Engineering a nanobody against a GlnB-like protein

The starting design is a 120-residue nanobody modelled against the helices of nitrogen fixation nifHD region GlnB-like protein 1 from Methanothermobacter marburgensis.

Target: MKMIRAIIRPEKSEEVADALDDAGFPALTKIDVIGRGKQKGIRFDEIYYDEIPKTMMLIVVDDADAERVVLVISESGYTGKIGDGKIFISPVENAYTVRTREEGL

Starting design: QVQLVESGGALVQPGGSLRLSCAASGFTVSDYTMSWYRQAPGKEREWVAAILKNSVAPSYEDSVKGRFTISRDDARNTVYLQMNSLKPEDTAVYYCARKERRGGRRYAYWGQGTQVTVSS

Predicted structure:
Amino acid sequence: MKMIRAIIRPEKSEEVADALDDAGFPALTKIDVIGRGKQKGIRFDEIYYDEIPKTMMLIVVDDADAERVVLVISESGYTGKIGDGKIFISPVENAYTVRTREEGL
Amino acid sequence: QVQLVESGGALVQPGGSLRLSCAASGFTVSDYTMSWYRQAPGKEREWVAAILKNSVAPSYEDSVKGRFTISRDDARNTVYLQMNSLKPEDTAVYYCARKERRGGRRYAYWGQGTQVTVSS
């Protein structure tokens, strides 16, 4: 299993979620976050760090689906401009369904 | 007026092939995510394949990967489902769907369906 954490533009949140649902990945969690990029600005002799609202989407899928999920998110969240975001992939050891106590997705 | 008309369903033997068509009118298919669903007797309608408006890369339900191919012909405003290596468990009514969001909800416009039967 892989966990996908996609930090994307809030205004693309619905489009990305709809694309994932249409691709067969309806289960996700959205989290409102504040992002700060690597670049900083200088205005009026002050060093200025932009902190920008972002949406984090959290999705867990089978290993075989991780690359497709990344592609769907990348395509649907794309503007071509700095700030489109970043997608992180990490392994997941186990998942348990709270209602049934069953292992797996 | 939005319409989806599925065709090409037939009775075929296991291992056979079939191509379904979904002719669309009242909208442009490339502007929407287009999907195929199927419903076997006594079962809920289940997703089969999709071609997303933002991507040419189609997506498939696991049991049909490598056997089915969804495609879109923009000149004919038509979506296809090529079905190869058909199995008895593929027997169902197949529906074409246009997916959209309205007022915070997701909706599907459905065609009338076309029957596929895989039997010896």
């Amino acid at each position: 299993m892989k966990m996908i954490r996609a930090i994307i533009r809030p205004e693309k949140s619905e489009e990305v979620a709809d694309a994932l649902d249409d691709a067969g990945f309806p289960a996700l969690t959205k989290i409102d976050v504040i992002g700060r990029g690597k670049q900083k600005g200088i205005r009026f002799d002050e060093i200025y760090y932009d902190e920008i609202p972002k949406t984090m989407m959290l999705i867990v899928v089978d290993d075989a689906d991780a690359e497709r999920v990344v592609l769907v998110i990348s395509e649907s969240g794309y503007t071509g401009k700095i700030g489109d975001g970043k997608i992180f992939i990490s392994p997941v050891e186990n998942a348990y369904t709270v209602r049934t106590r069953e292992e797996g997705l | 007026q939005v319409q989806l008309v599925e065709s090409g369903g037939a009775l075929v033997q296991p291992g056979g092939s079939l191509r379904l068509s979904c002719a669309a009118s009242g909208f442009t298919v490339s502007d929407y995510t287009m999907s195929w669903y199927r419903q076997a007797p006594g079962k809920e309608r289940e997703w089969v394949a999709a071609i997303l408006k933002n991507s040419v890369a189609p997506s498939y339900e696991d049991s049909v990967k490598g056997r089915f191919t969804i495609s879109r012909d923009d000149a004919r405003n038509t979506v296809y489902l090529q079905m190869n290596s058909l199995k008895p468990e593929d027997t169902a009514v197949y529906y074409c769907a246009r997916k959209e969001r309205r007022g915070g909800r997701r909706y599907a416009y459905w065609g009338q369906g076309t029957q596929v039967t895989v039997s010896s």

All structures and binding outcomes here are computed, and none is measured. Residues are numbered sequentially along each chain, not by an antibody scheme.

The binder's CDR3 faces an acidic strip on the target, forming salt bridges from K99 to D22, from R101 to E14 and D18, and from R106 to D18, D21 and D22. In CDR1, T33 hydrogen-bonds to target D22. In CDR2, L52 rests against target A19 and D22, S59 touches A23, and N54 and S55 hydrogen-bond to E15 and E75, respectively. Framework W47 covers target A23 and G24, while framework K65 pairs with target D65, which also lies near the binder's like-charged D62. Each design below modifies the template, meaning the best design so far.

Design 1. With S30->Y, predicted affinity for the target increases slightly. Neither side chain at this CDR1 position holds a steady contact, so any benefit is probably indirect. Elsewhere, binder L52 gains packing against target V72, and binder N54 loses its hydrogen bond to E15. This design becomes the template.

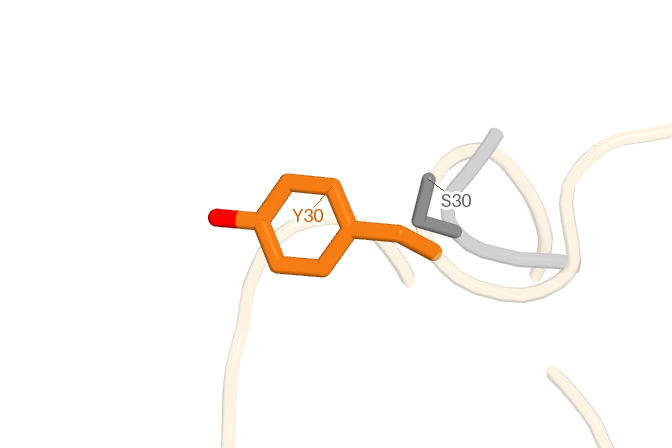
S30->Y, with no target residue near enough to draw; close-ups show old side chains in gray, new ones in orange and target residues in blue. Throughout, dashed lines are the polar contacts of just the one model drawn; the description keeps to bonds found in a majority of the models.

Design 2. The S59->W, R101->Y, R106->N variant looks like a far worse binder than the template in the prediction, which finds no reliable pose. Neutral side chains cannot replace the arginines' salt bridges to the acidic strip, and tryptophan may crowd target A23. Either effect could be responsible.

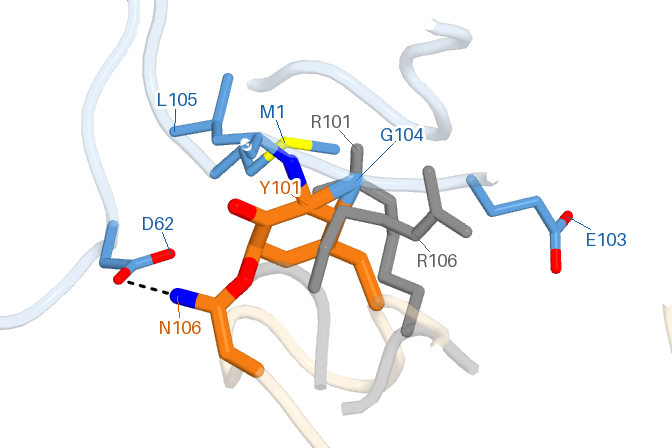
R101->Y and R106->N, with the template overlaid on the new pose, beside target D62, E103, G104 and L105.

Design 3. If R105->I goes ahead, the template is expected to be matched as a binder. Unlike its neighbour R106, this CDR3 arginine has no steady partner, and neither does isoleucine. Binder K53 gains a contact with target E15, while binder L52 loses one with A23. The change is not kept.

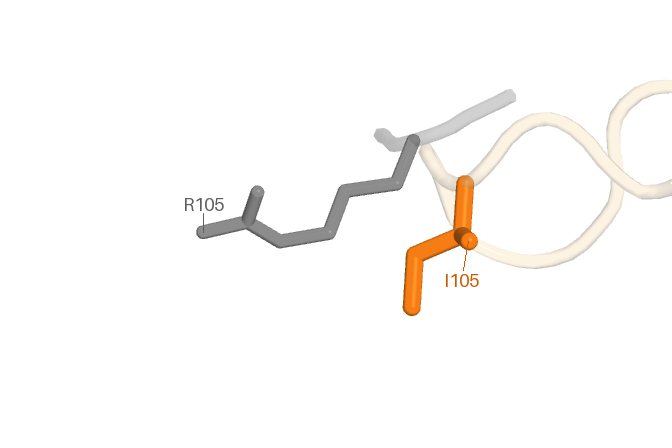
R105->I, with no target residue near enough to draw.

Design 4. The L52->H variant is predicted to bind far less strongly. Leucine lies against target A19, D22, A23 and V72, a largely nonpolar patch, whereas the histidine variant cannot be placed with confidence. A flat, polar ring probably fits this patch poorly.

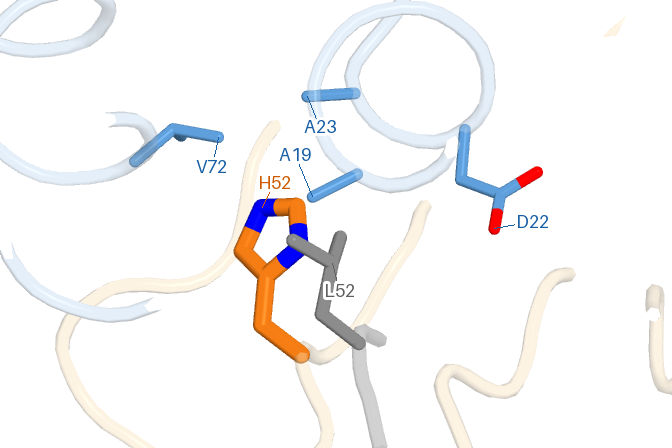
L52->H beside target A19, D22, A23 and V72.

Design 5. For S59->F, R101->K and R106->K, the computed affinity shows a steep decline from the template. No dependable pose emerges, although the positive charges remain. Lysine may fail to bridge several carboxylates as arginine's broad guanidinium group does, or phenylalanine may be too large beside target A23.

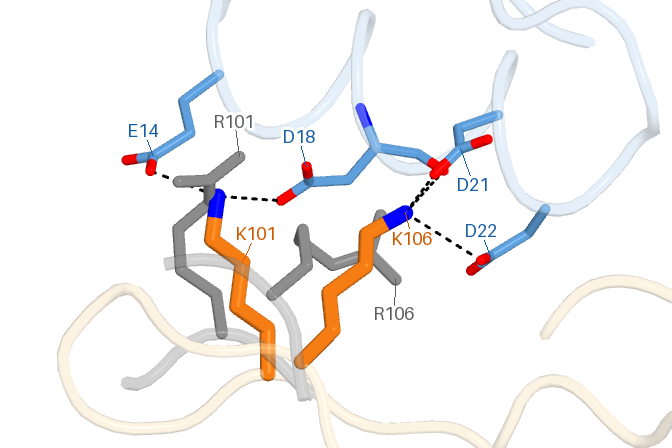
R101->K and R106->K beside target E14, D18, D21 and D22.

Design 6. With T33->R, predicted affinity decreases sharply. Threonine touches and hydrogen-bonds to target D22, but the arginine variant has no convincing placement. Its charge complements aspartate, yet the long side chain probably lacks room where binder K99 and R106 already converge.

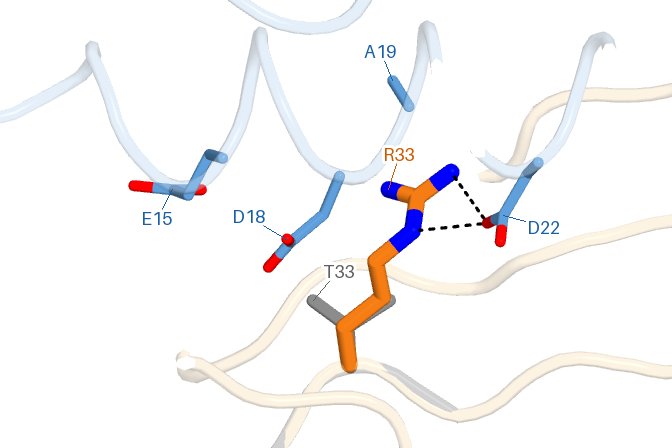
T33->R, with the template overlaid on the new pose, beside target E15, D18, A19 and D22.

Design 7. The A57->I, P58->I, R102->V variant is modelled as a far better binder than the template. Where alanine has no steady contact, I57 in CDR2 reaches target L71, V72 and E75. Binder S59 also gains a hydrogen bond to the A23 backbone. Position 58 still only grazes target R68, and position 102 remains without a partner. Added hydrophobic burial at 57 is a plausible explanation, though no design isolates it. All three changes enter the template.

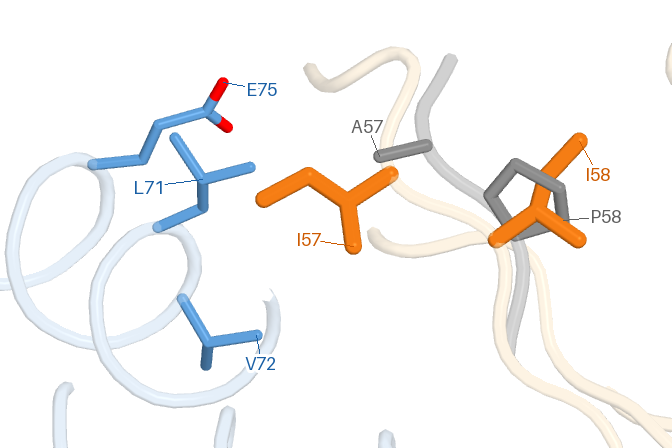
A57->I and P58->I beside target L71, V72 and E75.

Design 8. If T33->S, R105->I and Y107->V go ahead, the template is predicted to be equalled. Serine preserves threonine's contacts with target D22, and neither CDR3 position engages the target before or after. Binder S59 gains packing against R68, K99 switches its salt bridge from D22 to D21, and S55 loses its hydrogen bond to E75. The template stays.

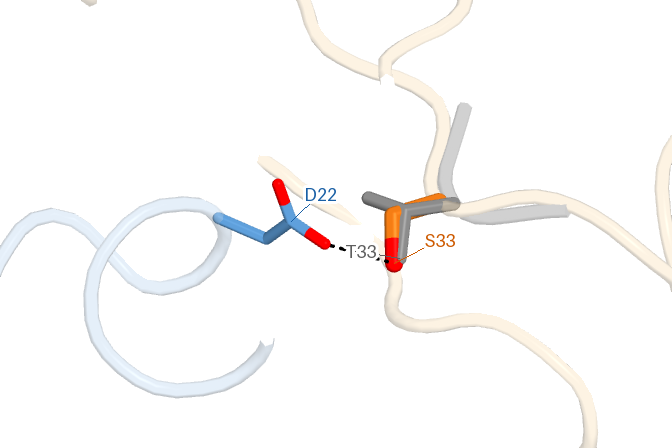
T33->S beside target D22.

Design 9. The I58->E, S59->Y, R106->H variant is expected to bind much less strongly, and its pose is uncertain. In the template, I58 hardly meets the target, but S59 bonds to the A23 backbone and R106 engages D18, D21 and D22. Bulky tyrosine and shorter, mostly neutral histidine seem ill suited to those roles.

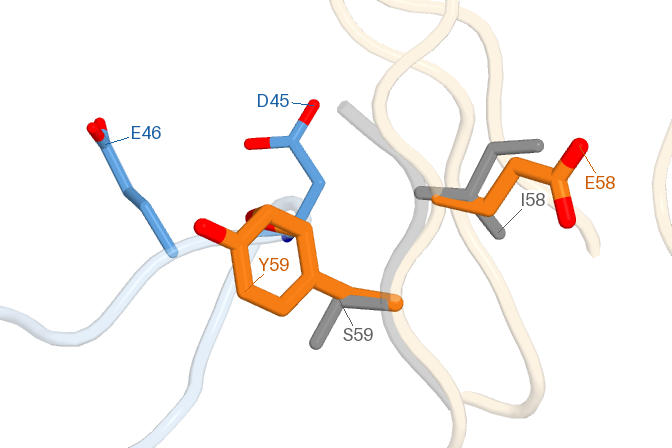
I58->E and S59->Y, with the template overlaid on the new pose, beside target D45 and E46.

Design 10. For T33->S, V56->G and I58->L, computed affinity shows no real departure from the template. S33 holds target D22, position 56 still lacks a steady contact, and L58 brushes target R68 as isoleucine does. Binder S55 trades its hydrogen bond to E75 for packing, and K99 moves from target D22 to D21. Nothing is carried forward.

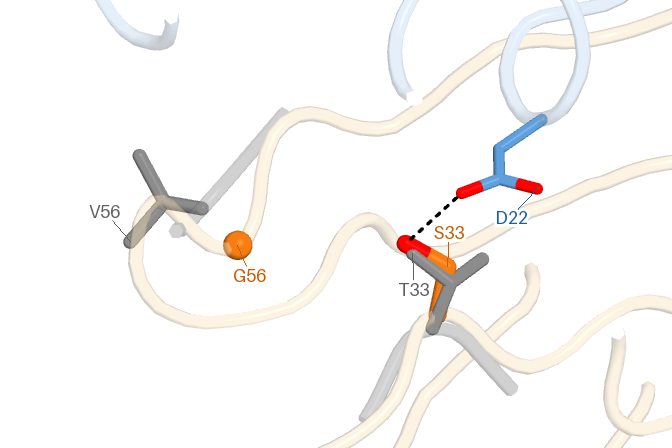
T33->S and V56->G, with target D22.

Design 11. With T33->K, L52->V and I57->V, predicted affinity falls greatly, leaving no trustworthy pose. Lysine may crowd target D22, as proposed for arginine. The valines also shorten the side chains that cover target A23, L71 and V72, which may loosen the packing.

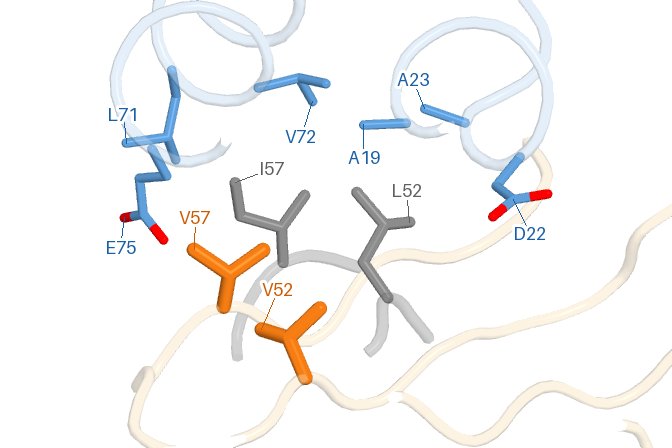
L52->V and I57->V beside target A19, D22, A23, L71, V72 and E75.

Design 12. The V102->I, Y107->V, A108->V variant looks neither better nor worse than the template in predicted binding. These CDR3 positions make no lasting target contact in either form. The backbone of binder I58 gains a hydrogen bond to target R68, while binder S55 loses its bond to E75. The template is unchanged.

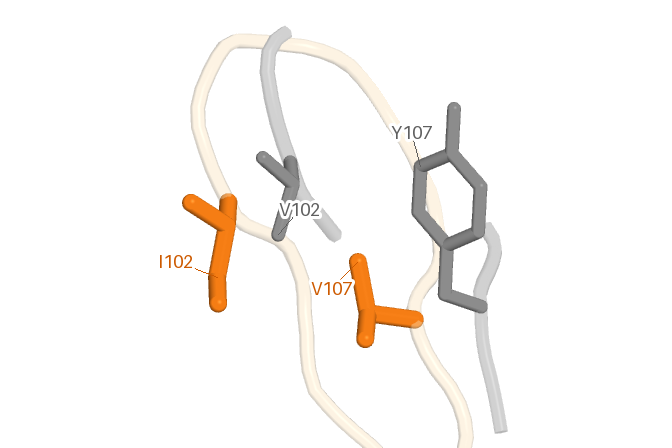
V102->I and Y107->V, with no target residue near enough to draw.

Design 13. If L52->H, I57->T and R106->M go ahead, the template is expected to remain by far the better binder. The variant finds no secure pose. Polar groups replace hydrocarbon around target V72, and methionine cannot form salt bridges to the acidic strip. Design 4 suggests that the histidine alone could suffice.

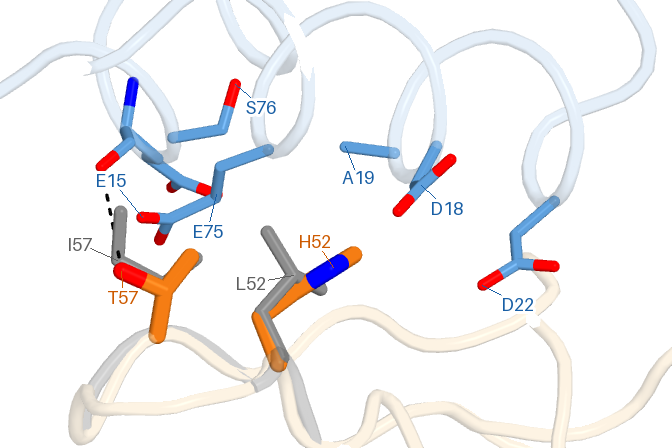
L52->H and I57->T, with the template overlaid on the new pose, beside target E15, D18, A19, D22, E75 and S76.

Design 14. The T33->S, S55->N, I57->V variant is predicted to bind about as strongly as the template. S33 retains target D22 and V57 retains L71 and V72, but positions 55 and 57 both release E75. Binder K99 also loses its D22 salt bridge. New contacts may compensate: binder V56 meets E75, S59 meets R68, and W47 hydrogen-bonds to the D22 backbone. The template stays.

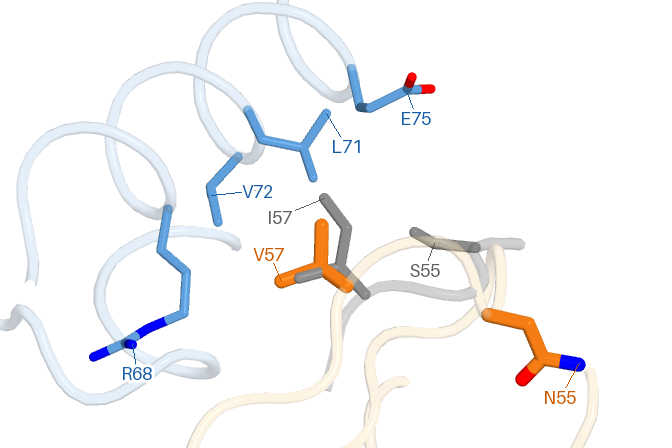
S55->N and I57->V beside target R68, L71, V72 and E75.

Design 15. For T33->S alone, computed affinity shows a decline from the template. The contacts with target D22 survive, so they do not explain the result. Binder L52 loses V72, S55 loses its hydrogen bond to E75, and K99 shifts from D22 to D21. Threonine's methyl group may help seat its neighbours in this template, although designs 8, 10 and 14 tolerate its removal alongside other changes.

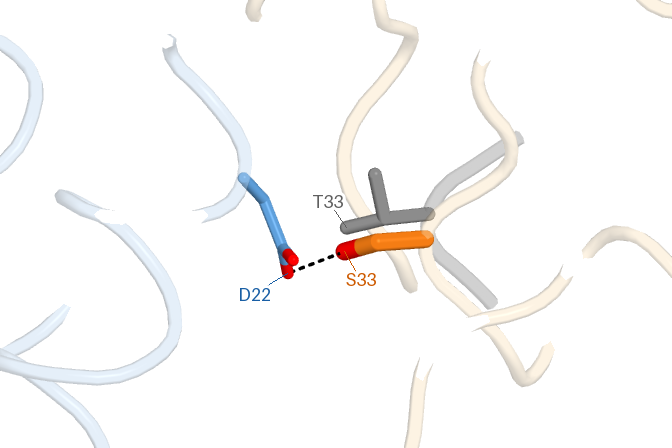
T33->S beside target D22.

Design 16. With T33->L, S59->Y and R106->K, predicted affinity decreases greatly, and no clear pose remains. Leucine removes the hydroxyl that bonds to target D22, tyrosine adds bulk beside A23, and lysine may span the acidic strip less well. Their contributions cannot be separated.

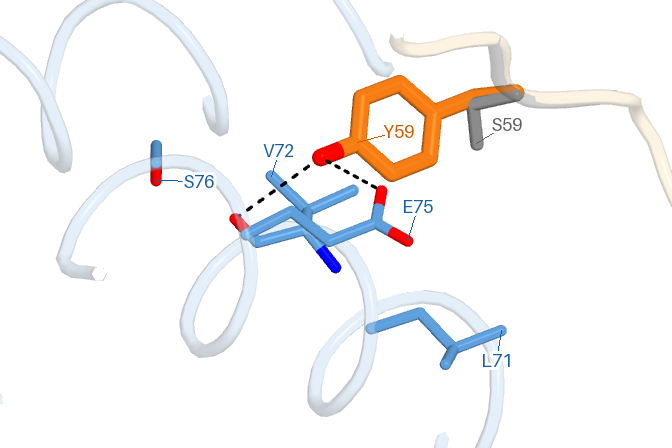
S59->Y, with the template overlaid on the new pose, beside target L71, V72, E75 and S76.

Design 17. The T33->S, V56->G, A108->V variant is modelled as a slightly better binder than the template. S33 keeps its contacts with target D22, and positions 56 and 108 have no steady partners before or after. Binder K99 adds packing to its D22 salt bridge, while S55 loses its hydrogen bond to E75. Since T33->S alone is unfavorable, the gain seems to depend on its companions, in a way the contacts do not clearly explain. All three changes are kept.

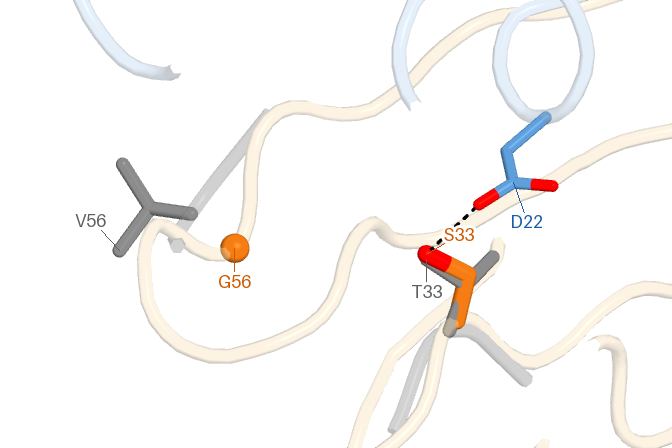
T33->S and V56->G, with target D22.

Design 17 is the best overall, carrying S30->Y, T33->S, V56->G, A57->I, P58->I, R102->V and A108->V. It is predicted to bind far better than the starting design, with moderate confidence in the modelled interface.

Final design: QVQLVESGGALVQPGGSLRLSCAASGFTVYDYSMSWYRQAPGKEREWVAAILKNSGIISYEDSVKGRFTISRDDARNTVYLQMNSLKPEDTAVYYCARKERVGGRRYVYWGQGTQVTVSS

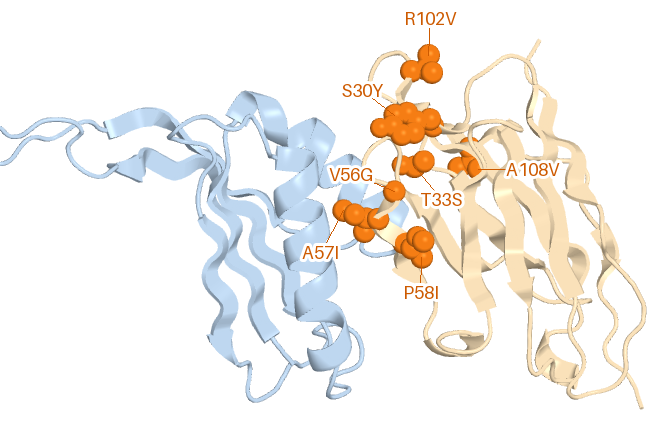
The final complex, with the target in pale blue, the binder in pale orange and side chains that differ from the start as orange spheres.

Against this target, the predictions favor positive charge at the acidic strip and aliphatic packing beside it. Binder K99, R101 and R106 supply the charge opposite target E14, D18, D21 and D22. Binder W47 covers A23 and G24, while L52 and I57 cover the patch formed by A19, A23, L71 and V72. Leucine is preferred at 52, and isoleucine suits 57, where valine is tolerated in one combination. Small hydroxyl-bearing side chains suit binder positions 33 and 59, which bond to target D22 and the A23 backbone; the choice of serine or threonine at 33 depends on context. Binder positions 56, 102, 105, 107 and 108 allow more freedom.

The predictions argue against histidine at 52 and long side chains at 33. They also disfavor aromatic residues at 59 and replacement of R101 or R106, even by lysine, although those changes are tested only in combination.